Client: The site features an exposed isoleucine on a helix, right beside a glutamate. The target is an HTH domain protein from the Terrabacteria group: MNVGLNKTEKKVIELLIENPSMTSIELSEKIGVTKRTIERAFKSLQEKEMIERIGSKRDVNWIVAR
The starting nanobody is: QVQLVESGGGLVQAGGSLRLSCAVSGRTDSIRVAGWFRQAPGKEREFVAGIIWIAEFTYVADSAKGRFTISRDNAKNSVYLQMDSLKPEDTALYYCAAGTRRAFTNMLSPEAYDYWGQGTQVTVSS

Consultant: Structures and binding effects here are all computed, with nothing measured. Numbering is sequential along each chain, so that isoleucine is target I17. Replaced residues are always the binder's.

Client: The first step pairs I54K and F57P in CDR2. I54 packs on target V3 and shares a backbone hydrogen bond with it; F57 lies against target L5, K10, I13, E14 and I17. Does the pair weaken or strengthen binding?

Consultant: It weakens predicted binding greatly, leaving no reliable pose. Proline removes the ring and constrains the backbone, though lysine may contribute too.

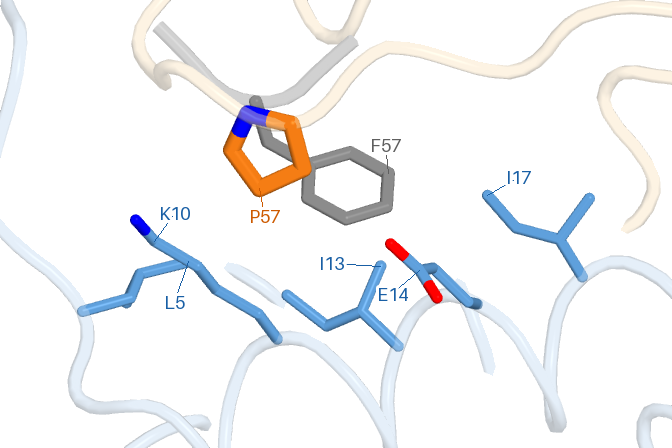
F57P near target L5, K10, I13, E14 and I17, with the old side chain gray, the new one orange and target residues blue. In every panel, a dashed line is a polar contact in that particular model; the text follows the consensus of the predictions, so the two can differ.

Client: What is F57W alone likely to do, against that same patch?

Consultant: Likely diminish binding sharply. No convincing pose emerges, which suggests that being aromatic is insufficient and shape matters.

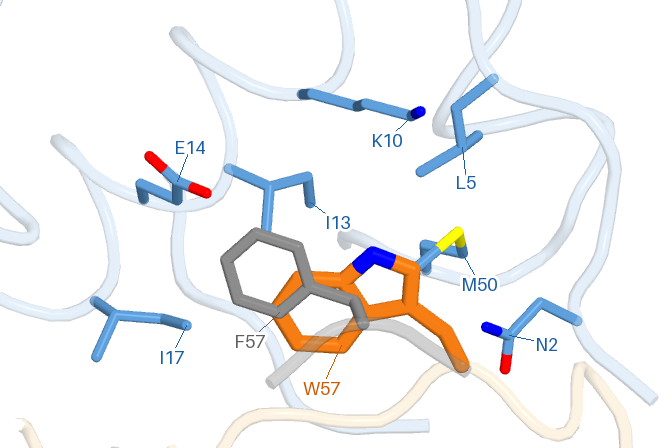
F57W with target L5, I13, I17 and M50.

Client: A55, in CDR2, touches target L5 and M50. Is A55M a worse binder than the working design?

Consultant: Yes, it is predicted to be worse, with its placement uncertain. There may be little room for a long side chain.

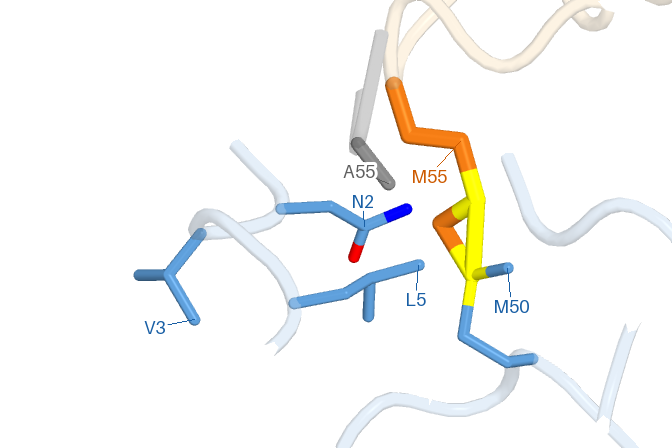
A55M with target N2, V3, L5 and M50.

Client: Y59 rests on target E14, I17 and E18, hydrogen bonding to E18. N106, in CDR3, bonds to the I17 backbone. Would Y59D with N106I outcompete the working design?

Consultant: No, it is expected to lose badly, and has no dependable pose. Aspartate near two glutamates could be repelled, and isoleucine's side chain cannot hydrogen bond; either might matter.

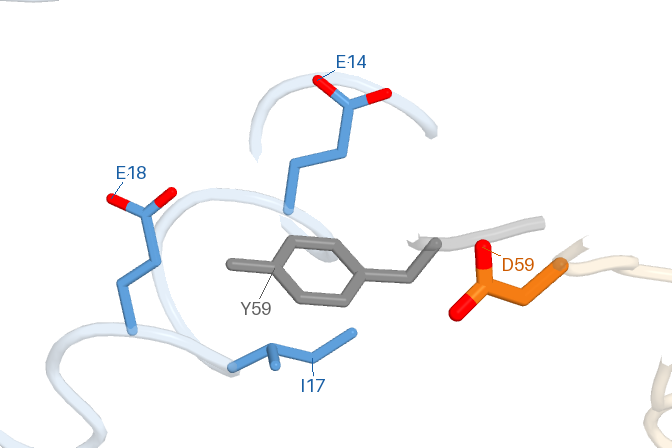
Y59D with target E14, I17 and E18.

Client: I54R, F57L and Y59S together alter the contacts with target V3 and the I17 helix. Is this variant predicted to be the better binder?

Consultant: No, predicted far worse, with no trustworthy pose. Losing both rings plausibly uncovers the helix, but no single replacement can be blamed.

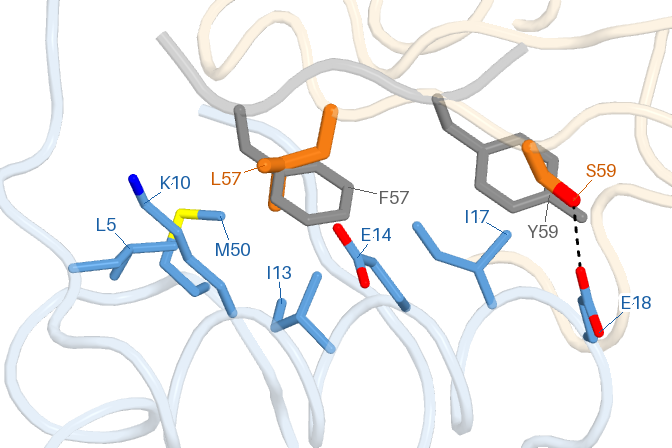
F57L and Y59S with target K10, I13, E14, I17 and E18.

Client: F57, Y59 and N106 all reach target I17. What's the likely effect of F57T, Y59L and N106F?

Consultant: Likely a large loss in binding, with the pose unresolved. A ring at 106 apparently cannot compensate for those removed. The starting sequence remains the working design.

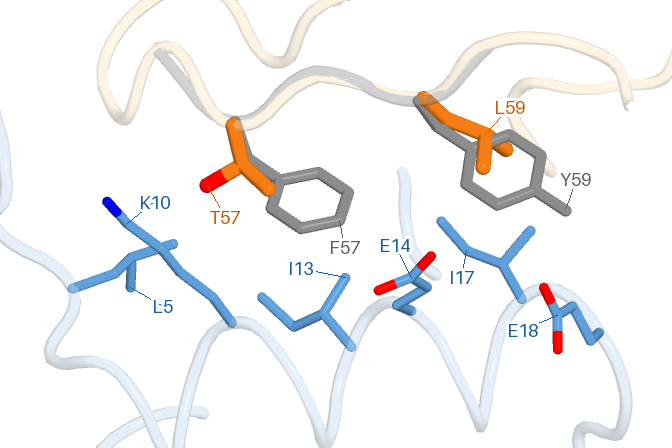
F57T and Y59L, overlaid on the earlier pose, with target I13, E14, I17 and E18.

Client: In CDR3, F104 packs on target I54 and I63, T105 grazes target I63 and A65, and E111 makes no lasting contact. Do F104V, T105V and E111G weaken or strengthen binding?

Consultant: They strengthen predicted binding and are carried forward. The pose shifts: V104 meets target I13 and M50, V105 meets target L16, and G111 stays clear. Binder R32 gains a salt bridge to target E49, while binder A55, F57 and N106 lose target M50, L5 and I17, respectively. Compact valines may suit this hydrophobic surface, though the credit cannot be divided.

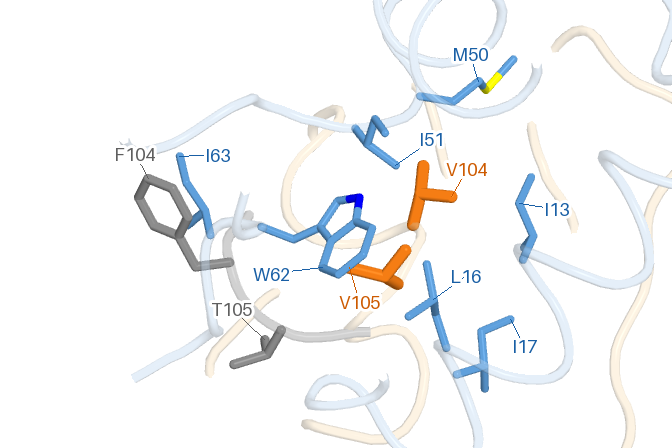
F104V and T105V with target I13, L16 and M50, the old binder overlaid on the new pose.

Client: Also in CDR3, A103 has no steady partner and L108 touches target I17. What are A103S and L108R likely to do?

Consultant: Likely enhance binding, and both join the working design. S103 sits against target I51. R108 keeps the I17 contact and hydrogen bonds to the backbone of target I17 and E18. Arginine may suit the carbonyls exposed at a helix end, but its contribution is not isolated.

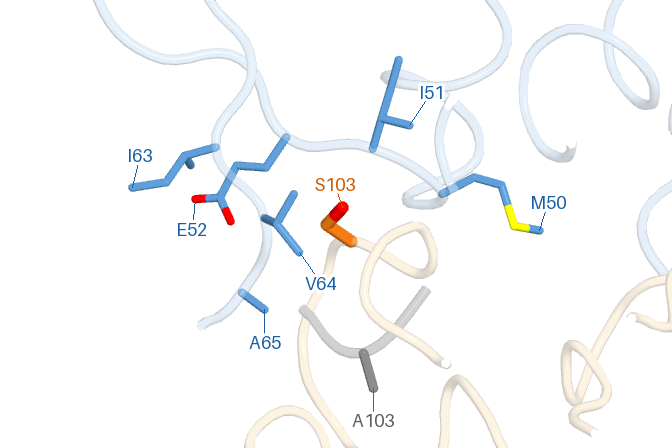
A103S with target M50, I51 and E52, the old binder overlaid on the new pose.

Client: S103 and R108 hold those contacts, and V104 both packs on target M50 and pairs with its backbone. Is a variant with S103I, V104A and R108H worse?

Consultant: Yes, predicted much worse, without a credible pose. Crowding at 103, reduced packing at 104 and shorter reach at 108 are all possible causes.

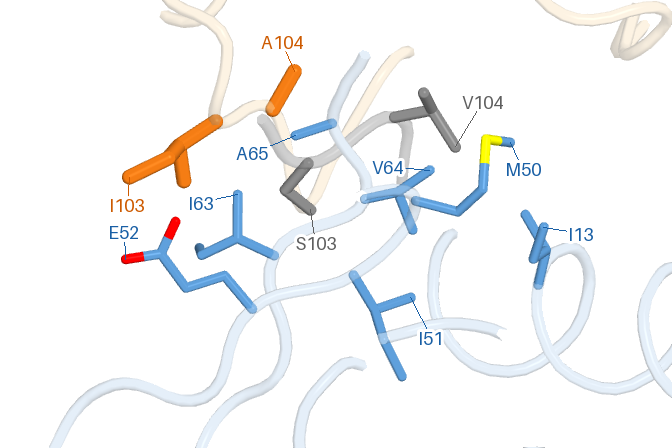
S103I and V104A with target I13, M50 and I51.

Client: V105 leans on target L16. Would V105R outcompete the working design?

Consultant: No, it is expected to lose by a wide margin. R105 hydrogen bonds to target N61 instead, and the pose moves. Some packing appears elsewhere, but binder R32 loses its bridge to target E49. A long, charged side chain probably fits poorly against L16.

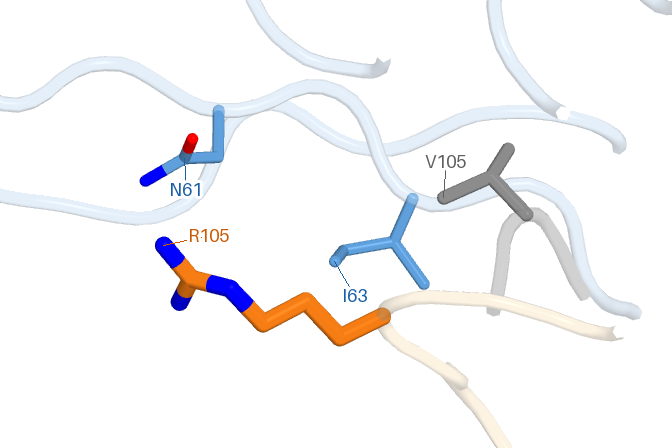
V105R with target N61 and I63, the old binder overlaid on the new pose.

Client: R32, in CDR1, bridges to target E49, and R108 bonds to the target's helix backbone. Is R32Y with R108Y predicted to be the better binder?

Consultant: No, predicted far worse, with no clear placement. Tyrosine cannot form the salt bridge and offers fewer hydrogen bond donors, so either replacement could hurt.

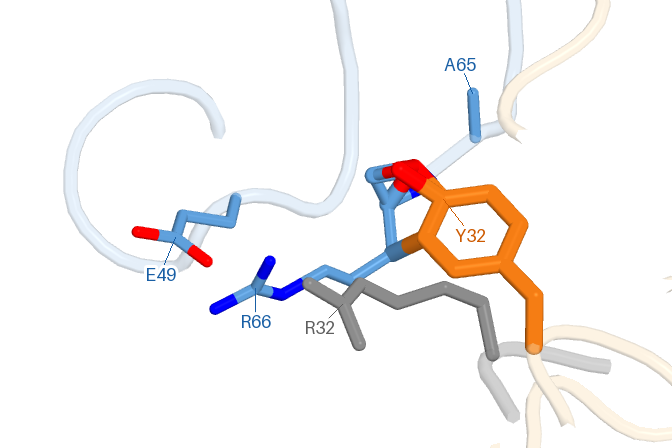
R32Y with target E49, A65 and R66.

Client: A55 touches target L5, Y59 covers target E14, I17 and E18, and S103 meets target I51. What's the likely effect of A55P, Y59R and S103V?

Consultant: Likely a steep loss in binding, and no pose is dependable. Arginine might seem suited to the glutamates, but any benefit is evidently outweighed in this combination.

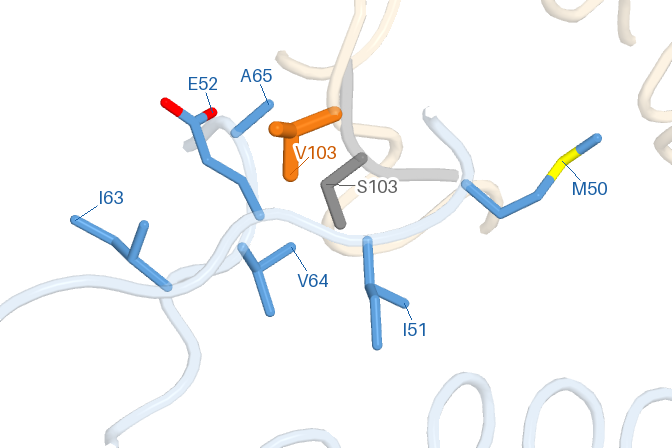
S103V, overlaid on the earlier pose, with target M50, I51 and E52.

Client: Binder I54 now packs on target V3 and M50, retaining its backbone bond; S103 still touches target I51. Do I54D and S103K weaken or strengthen binding?

Consultant: They weaken it, as modelled. D54 keeps only the backbone bond, while K103 bridges to target E52 and touches target A65. The pose shifts, breaking the bonds from binder R32 to target E49 and binder V104 to target M50. The new bridge may not repay those losses.

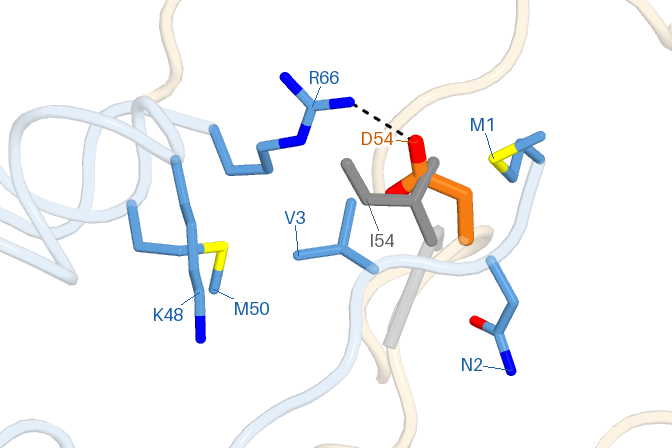
I54D with target N2, V3 and M50.

Client: What is I54N alone likely to do, given the same contacts with target V3 and M50?

Consultant: Likely enhance binding, so it enters the working design. N54 keeps the backbone bond and gives up the packing, so the contacts do not explain the gain. Since asparagine also loses that packing, the previous setback more plausibly reflects aspartate's charge or the lysine.

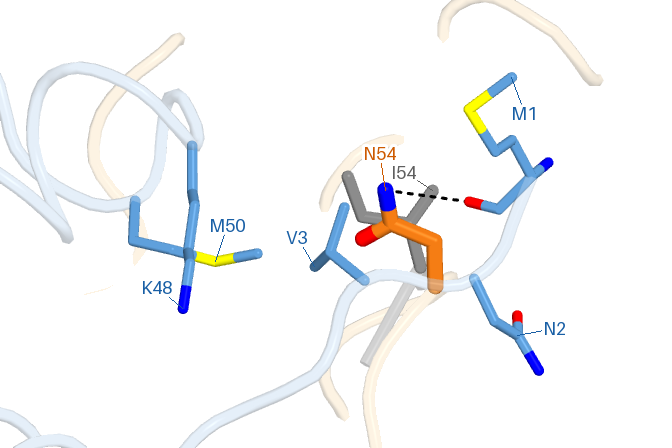
I54N with target N2, V3 and M50.

Client: F57 covers target K10, I13, E14 and I17, N106 only brushes target I63, V64 and A65, and S109 has no stable contact. Is a variant with F57K, N106R and S109L worse?

Consultant: Yes, it is predicted to be far worse, and its pose is uncertain. Losing phenylalanine is a reasonable suspect, although the other replacements cloud the inference.

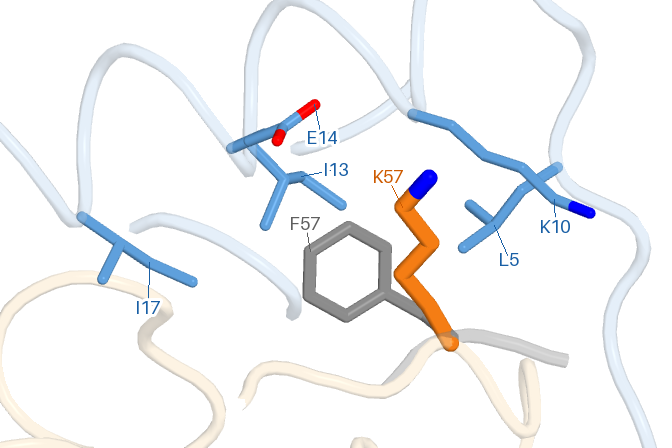
F57K, overlaid on the earlier pose, with target K10, I13, E14 and I17.

Client: Would F57I alone, on that same helix face, outcompete the working design?

Consultant: No, it is expected to lose heavily. I57 touches target L5, K10 and I13 but misses E14 and I17. Binder E56 loses its backbone bond to target K10, and binder Y59 loses target E14, though binder R108 gains packing on target E18. Since tryptophan also fares badly, phenylalanine's particular size and flat shape seem to matter.

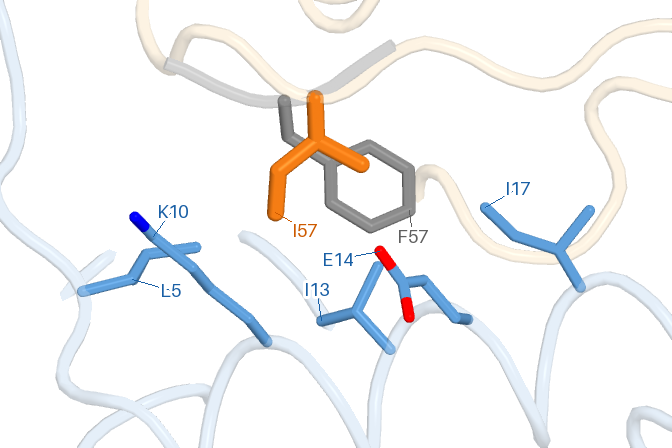
F57I with target L5, K10, I13, E14 and I17.

Client: Which design is best overall?

Consultant: The one carrying I54N, A103S, F104V, T105V, L108R and E111G. It is predicted to bind far better than the start, with a confidently modelled interface: QVQLVESGGGLVQAGGSLRLSCAVSGRTDSIRVAGWFRQAPGKEREFVAGIIWNAEFTYVADSAKGRFTISRDNAKNSVYLQMDSLKPEDTALYYCAAGTRRSVVNMRSPGAYDYWGQGTQVTVSS

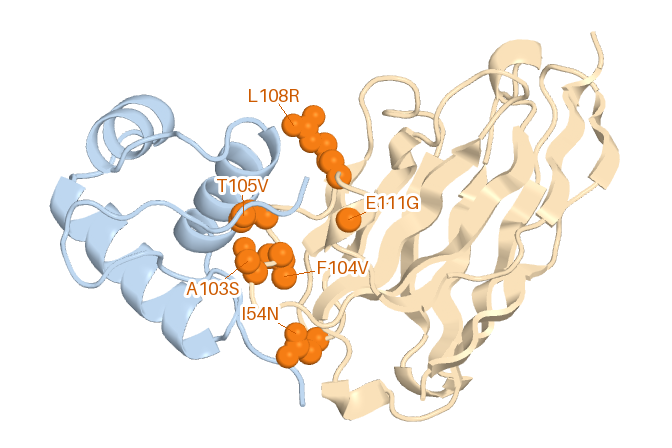
The final complex, target pale blue and binder pale orange, with side chains that differ from the start as orange spheres.

Client: What does this target want from a binder?

Consultant: The predictions favor covering the helix around target I17 with binder F57, Y59, M107 and R108. Phenylalanine has the clearest support, while tyrosine and arginine add hydrogen bonds around target E18. They favor compact side chains nearby: binder A55, S103, V104 and V105 against target L5, I51, M50 and L16, respectively. Binder N54 and V104 pair with the backbone of target V3 and M50, and binder R32 supplies a positive charge for target E49.

They argue against tryptophan or isoleucine at binder 57, methionine at 55 and arginine at 105. Replacing binder R32, Y59, S103 or R108 also looks risky, though that evidence comes only from combined replacements.